# Fitting a minibinder to a DUF4426 protein

A surface that mixes exposed aromatic and aliphatic side chains with polar and charged ones poses a chemical problem: a binder must cover the greasy groups without stranding their neighbors away from water. The target here, a DUF4426 domain-containing protein from Gammaproteobacteria, offered such a surface to a 93-residue minibinder. All structures were generated by a model, and binding effects were predicted by scoring them, not measured.

Target sequence: MNFAYRVFSAISLGLLLCFSAASQAQETPPVTATSKQFGNDTVHFSVLNTSFLTPQVARSYGIVRGKNKFLINVSVRRQSGPDNIALRATINGTQSDLIHRTPLDFREVIEQDAVYYIAEFAISNDERRDFRLQVNVDDKPSYDVQFIKMLYVDK

Starting binder: DGLNFRLDNFPPLDLIDSYEKQIEALMKSMVKNPKLEKLRKKALKKAKKQFNKSRKDLAKAKTEREKFKVVSKAVKIFDKAAKDFEKKVAENQ

The predicted pose of the binder on its target:
């Protein structure tokens, strides 16, 4: 009966998580990665224009699509022997256009064996954005991640 | 600068493949009547042809901005295909 809902939900979030996980499978790390490793833990991150979500997918996650609106997705996974486990985390982050630094308001999403954090933000024109994340898991020191993305407004 | 913008953080081909899978599933979910199945198959064939054109356009794209435009157009193909089929279902109930 709700076959289409199950397919859509799995496809949209699986695509985001699959993109992040696929990047970590390579033996030689790429120069610009979608992840950063901290011992047995890996912080995965990706940024997507919300206009690239189908309306059905965006609706299912409470995301309002916009030509200049973006989604940042952050997850933490731990390799524990043979197991790769999703970790709950506290994410504090900002994004900057070199003039203003704005906080990112993350919310937690839990689906089956996946835990990740989503924040929405907007840009005024095509530009580079600097992202800075402080990720806390357990009582460990903060995992600090910085990366830059070139973002395009959908016109 | 020190960081590259990489399209593999947003694999355009995977997005296009996802749109095709999503439209197929969406159209199936709207068919509660065997009479509508013929309409669904016709609509899906049209959408698949348009996504194949998107894949060809993607293969020709040289810049990241060009690849972005292909994906932007592909998601609009999904939106229109869904809207058009929903209308056909309403007209045939």
């Amino acid at each position: 009966m709700n076959f289409a809902y199950r397919v859509f939900s799995a496809i949209s979030l699986g695509l985001l998580l699959c993109f992040s996980a696929a990047s970590q499978a390579q033996e030689t790390p790429p120069v610009t990665a979608t992840s950063k490793q901290f011992g047995n833990d890996t912080v995965h991150f990706s940024v997507l224009n919300t206009s690239f979500l189908t309306p059905q997918v965006a609706r299912s996650y409470g995301i309002v699509r916009g030509k200049n609106k973006f989604l940042i997705n952050v997850s933490v996974r731990r390799q524990s022997g043979p197991d790769n486990i999703a970790l709950r985390a506290t994410i504090n982050g900002t994004q900057s256009d070199l003039i203003h630094r704005t906080p990112l308001d993350f919310r937690e999403v839990i689906e089956q064996d996946a835990v990740y954090y989503i924040a929405e933000f907007a840009i005024s024109n095509d530009e580079r954005r600097d992202f800075r994340l402080q990720v806390n898991v357990d009582d460990k020191p903060s995992y600090d991640v910085q990366f830059i993305k070139m973002l395009y407004v959908d016109k | 600068d020190g960081l590259n913008f990489r399209l593999d953080n947003f694999p355009p081909l995977d997005l296009i493949d996802s749109y095709e899978k999503q439209i197929e599933a969406l159209m199936k979910s709207m068919v509660k009547n065997p009479k509508l199945e013929k309409l669904r198959k016709k609509a899906l064939k049209k959408a698949k042809k348009q996504f194949n054109k998107s894949r060809k356009d993607l293969a020709k794209a040289k810049t990241e901005r060009e690849k972005f435009k292909v994906v932007s157009k592909a998601v609009k193909i999904f939106d229109k295909a869904a809207k058009d089929f929903e209308k056909k279902v309403a007209e045939n109930q």

Each step made one or more swaps in the reference, the best design so far, and was compared with it.

## Helix 3 and its surroundings

Step 1 changed binder arginine 65 to isoleucine. In helix 3, the arginine had formed a salt bridge with target Asp126 and rested against target Tyr152. Computed binding held about level, and the swap was not kept. Ile65 still touched Tyr152, in a different pose that may have offset the missing bridge.

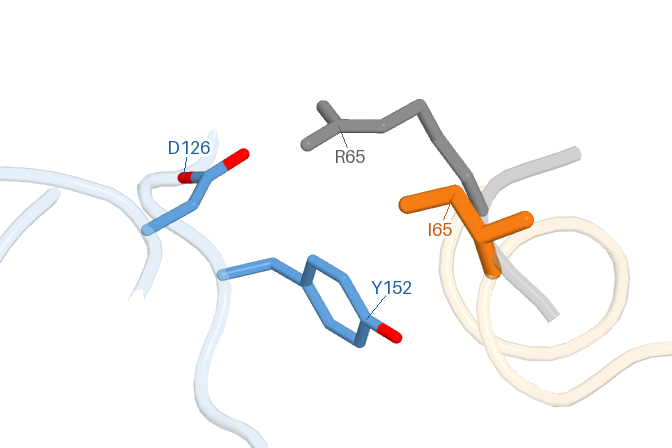
Arginine 65 (gray) to isoleucine (orange), with target Asp126 and Tyr152 in blue. Here and below, any dashes link polar atoms that lie close in one sampled model; the description keeps to bonds found in a majority of the models.

Step 2 paired leucine 26 to isoleucine, where helix 1 grazed target Gln56, with arginine 65 to lysine. The pair was predicted to be neutral and was set aside. In a shifted pose, Ile26 leaned on Gln56, while Lys65 preserved both arginine contacts, as might be expected of another long cation.

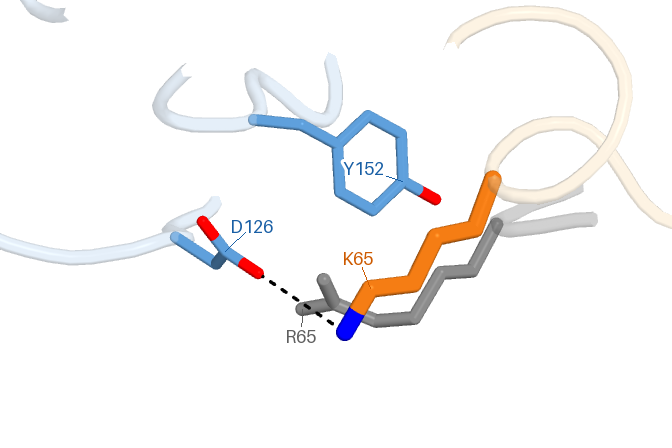
Arginine 65 to lysine, beside target Asp126 and Tyr152.

Step 3 changed valine 75 to lysine, where helix 3 met target Phe52. Computed binding went up, making this the reference. The binder adopted a different pose, with Lys75 against target Phe52 and Thr54 despite the like charge of the target's own Arg65 nearby. Lysine's longer hydrocarbon stem may have covered more surface, though the rearrangement complicated that reading.

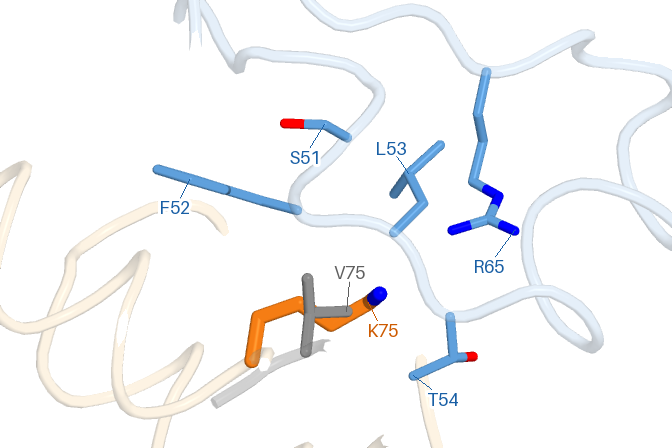
Valine 75 to lysine, with target Phe52, Thr54 and Arg65.

## The N-terminal loop and the helical face

Step 4 combined leucine 3 to methionine, phenylalanine 5 to isoleucine and phenylalanine 78 to tyrosine. In the binder's loop, Leu3 had brushed target Gln56 and Phe5 had covered target Leu53 and Val57; Phe78 in helix 3 had met target Thr54. Predicted binding hardly moved, so the reference stood. Met3 settled against Gln56, Ile5 retained only Val57, and Tyr78 stayed on Thr54. Binder Arg6 lost its salt bridge to target Glu111, and binder Asp8 left target Tyr116. Gains and losses may have cancelled.

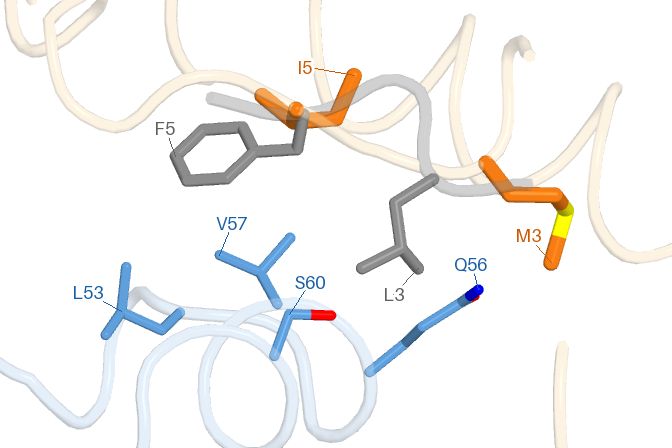
Phenylalanine 5 to isoleucine and leucine 3 to methionine, with target Leu53, Gln56 and Val57.

Step 5 tried arginine 65 to lysine alone, at the contact with target Asp126 and Tyr152. The variant was predicted to bind worse and was dropped. Lys65 kept Tyr152 but lost the salt bridge. That loss may have mattered in this pose, although step 1 had tolerated it.

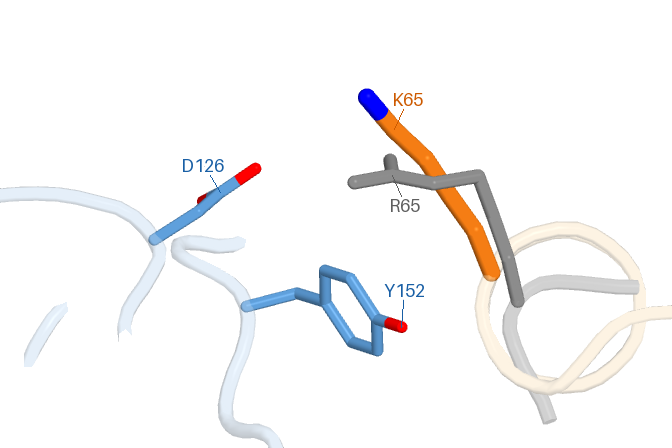
Arginine 65 to lysine, near target Asp126 and Tyr152.

Step 6 changed phenylalanine 5 to histidine, leucine 26 to lysine and phenylalanine 78 to methionine. The old residues had lain, respectively, on target Leu53 and Val57, at the edge of Gln56, and on Thr54. Computed binding went down sharply, and the swaps were discarded. The model could not place the binder reliably. Reduced hydrophobic character was a plausible cause, but no single swap could be blamed.

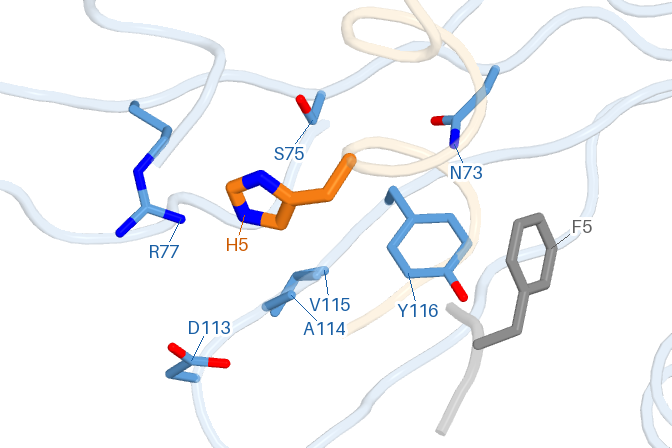
Phenylalanine 5 to histidine, with the variant overlaid on the earlier pose and target Asn73, Asp113 and Tyr116 among the residues drawn.

Step 7 changed lysine 75 to tryptophan, replacing the side chain that lay on target Phe52 and Thr54. This was inferior by the score, so lysine stayed. Trp75 touched target Phe52, Pro55 and Arg65 and hydrogen-bonded to the backbone of target Leu53, but left Thr54. These attractive-looking contacts did not readily explain the decline.

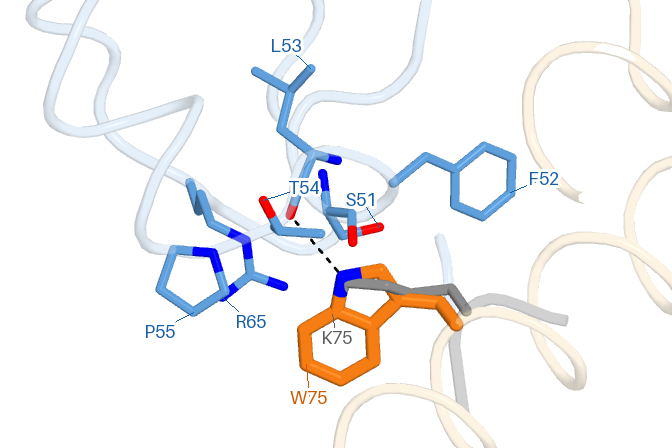
Lysine 75 to tryptophan, with target Phe52, Leu53, Thr54, Pro55 and Arg65.

Step 8 brought together phenylalanine 10 to asparagine, arginine 65 to lysine and phenylalanine 78 to tyrosine. Loop residue Phe10 had contacted target Ser46, Leu48, Leu71 and Asn73; the other two had their contacts with target Asp126, Tyr152 and Thr54. The combination was predicted to bind better, and all three swaps entered the reference.

Asn10 had no stable partner, Lys65 touched only Tyr152, and Tyr78 kept Thr54 while hydrogen-bonding to target Gln56. Binder Leu3 also gained target Val57. The new hydrogen bond or a resettled loop may have helped, but neither was isolated. A swap predicted to be deleterious alone had thus been carried forward in company.

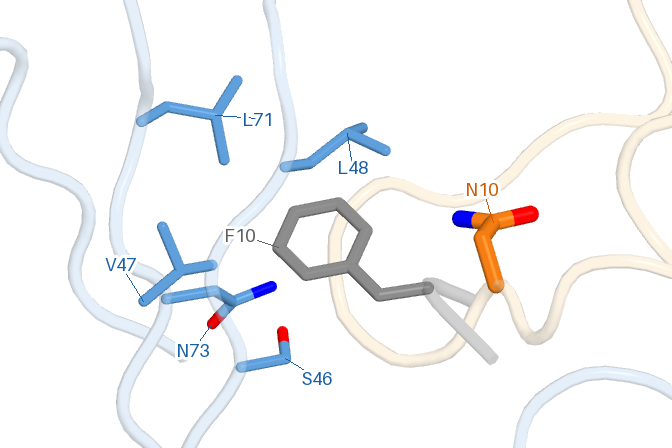
Phenylalanine 10 to asparagine, with target Ser46, Leu48, Leu71 and Asn73.

## Around target Phe52 and Tyr152

Step 9 changed aspartate 1 to phenylalanine, valine 71 to leucine and lysine 76 to glutamine. Asp1 had lacked a lasting contact, while in helix 3 Val71 had pressed on target Phe52 and Lys76 had skimmed target Lys155. The set was predicted to be deleterious and was left behind. Leu71 remained on Phe52, and neither Phe1 nor Gln76 engaged the target steadily, leaving the cause unclear.

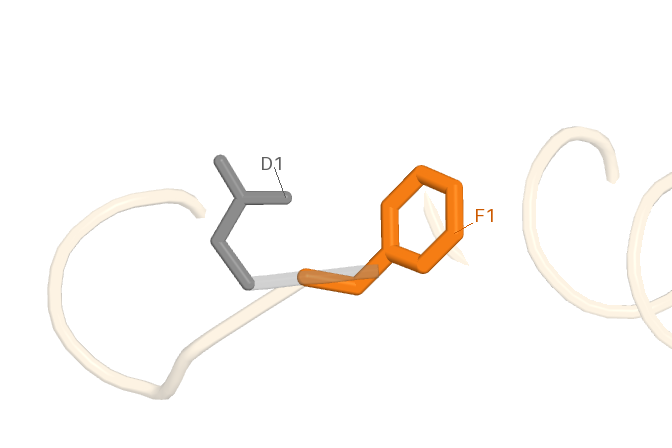
Aspartate 1 to phenylalanine, with the old binder overlaid on the new pose and no target residue near enough to draw.

Step 10 changed glutamate 64 to arginine, at a helix 3 position only lightly touching target Thr32 and Tyr152. The variant was predicted to bind far worse and was rejected. No dependable pose emerged. Such slight contacts could not explain the effect; the charge reversal may have disturbed electrostatics within the binder or across the interface.

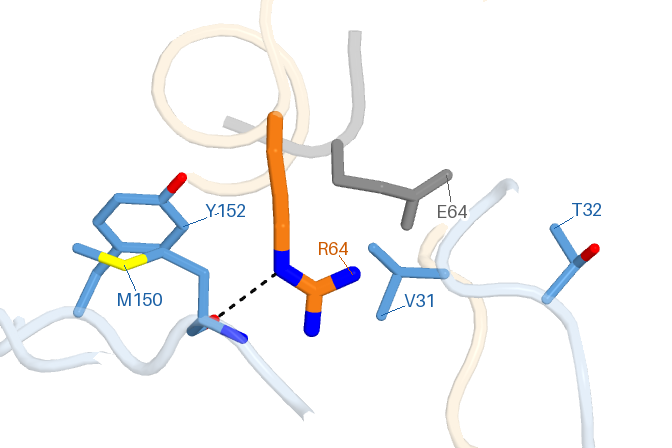
Glutamate 64 to arginine, with target Thr32, Met150 and Tyr152.

Step 11 changed phenylalanine 68 to methionine in helix 3, where the ring had spanned target Phe52, Tyr152 and Asp154. Computed binding was essentially unchanged, and Phe68 stayed. Met68 reached only Phe52, but binder Asn10 gained target Leu48, perhaps compensating.

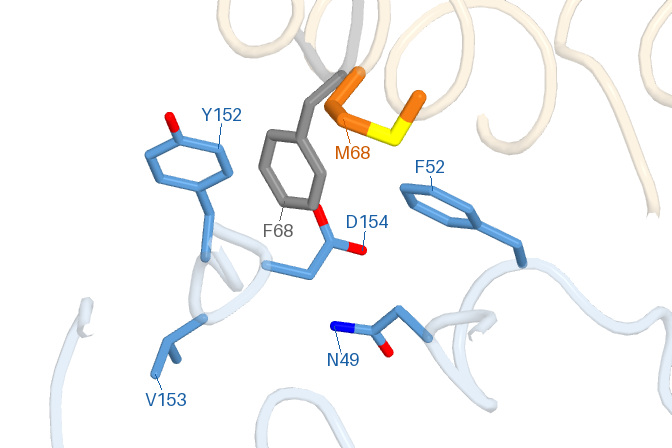
Phenylalanine 68 to methionine, with target Phe52, Tyr152 and Asp154.

## Around target Thr54

Step 12 changed glutamine 22 to valine in helix 1. The glutamine had both touched target Thr54 and hydrogen-bonded to it. Computed binding went down, leaving the reference in place. Val22 met target Thr54 and Gln56, but its side chain could not hydrogen-bond. As the pose shifted, binder Phe5 gained target Tyr61, while helix 3 lost packing against target Phe52, Tyr152 and Asp154. The glutamine's amide probably helped align the binder.

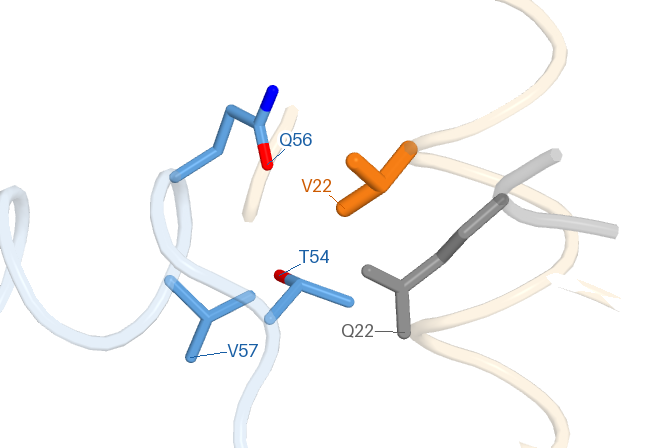
Glutamine 22 to valine, with target Thr54, Gln56 and Val57.

Step 13 changed tyrosine 78 to aspartate, replacing a ring against target Thr54 and a hydrogen bond to target Gln56. The result was far inferior by the score and was not retained. Asp78 found no consistent partner, the pose moved, and hydrogen bonds from binder Gln22 to target Thr54 and binder Ser72 to target Asp154 disappeared. A short carboxylate, costly to remove from water, likely could not support the interface as either aromatic ring had.

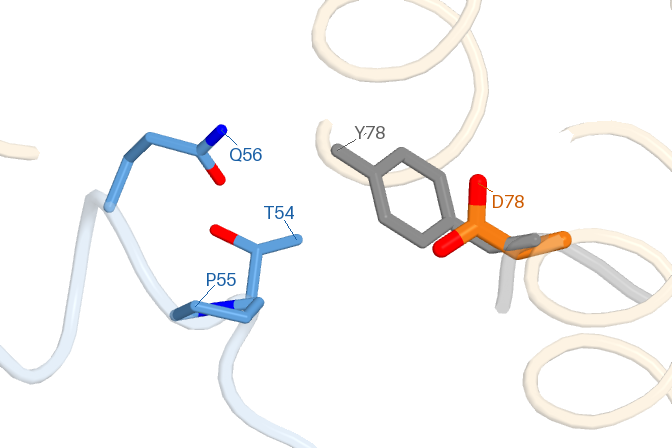
Tyrosine 78 to aspartate, with target Thr54, Pro55 and Gln56.

## The binder's loops and helix 1

Step 14 paired proline 11 to serine with valine 31 to alanine, two loop positions without persistent target contacts. Together they were predicted to be beneficial, and the variant became the reference. Neither new residue held the target, but binder Arg6 gained a salt bridge to target Asp113, and binder Asn10 a hydrogen bond to target Ser46. Removing proline's backbone constraint may have let the loop adjust, although Ala31 could also have contributed.

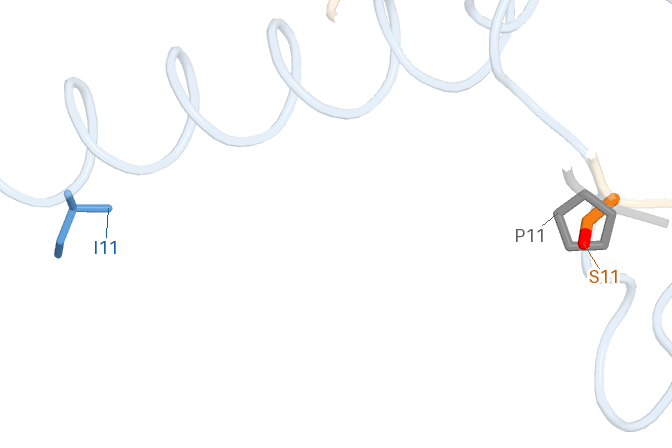
Proline 11 to serine, with target Ile11.

Step 15 changed leucine 3 to glutamine, where the loop rested on target Val57. The swap was predicted to be neutral and was not adopted. Gln3 made no lasting contact, suggesting that this bit of packing contributed little.

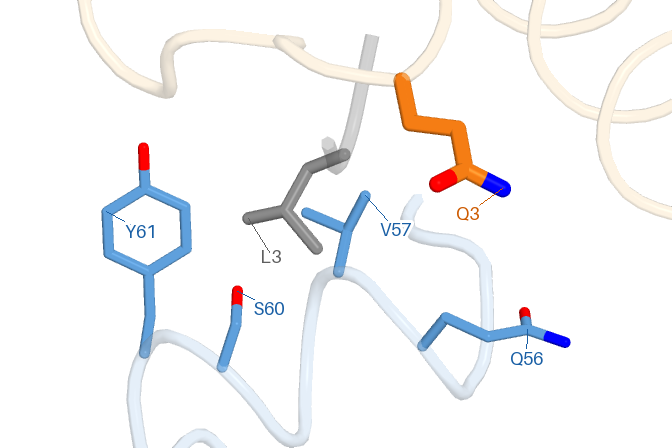
Leucine 3 to glutamine, with target Gln56, Val57, Ser60 and Tyr61.

Step 16 changed tyrosine 19 to proline in helix 1. The tyrosine had lain against target Phe52 and Thr54 and hydrogen-bonded to the Phe52 backbone. Computed binding went down steeply, so tyrosine remained. The binder's placement became uncertain. Proline lacks both the aromatic ring and the hydroxyl and also disrupts helices, so lost contacts and a distorted fold were both plausible causes.

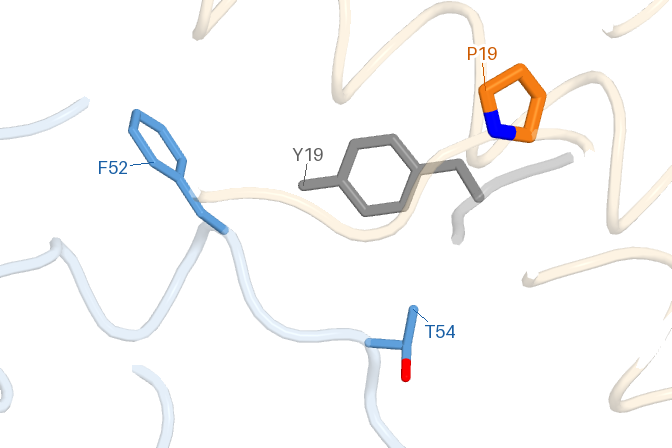
Tyrosine 19 to proline, with target Phe52 and Thr54.

## The whole interface

The best design came from step 14 and was predicted to bind far better than the start. It carried Asn10, Ser11, Ala31, Lys65, Lys75 and Tyr78.

Final binder: DGLNFRLDNNSPLDLIDSYEKQIEALMKSMAKNPKLEKLRKKALKKAKKQFNKSRKDLAKAKTEKEKFKVVSKAKKIYDKAAKDFEKKVAENQ

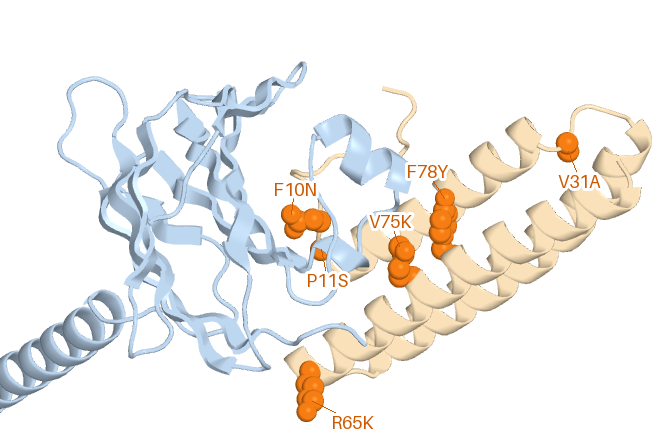
The final complex, with the target pale blue, the binder pale orange and side chains that differ from the start as orange spheres.

The predictions favored a binder that surrounded target Phe52 and Thr54, using tyrosine at binder position 19, hydrogen-bonding glutamine at 22, lysine rather than valine or tryptophan at 75, and an aromatic ring at 78. Binder Leu15, Phe68, Val71 and Ser72 completed the cover of Phe52, with methionine tolerated at 68. In the modelled loop, hydrophobic Phe5 covered target Leu53 and Val57, Leu7 met target Tyr61, Leu71, Tyr116 and Ile118, and Arg6 paired with target Glu111 and Asp113, though none of these three was tested alone.

The predictions most strongly disfavored proline at binder position 19, aspartate at 78, arginine at 64, and the combination of His5, Lys26 and Met78. Overall, they favored preserving the packing and hydrogen bonds around target Phe52 and Thr54 while allowing changes in the binder's loops.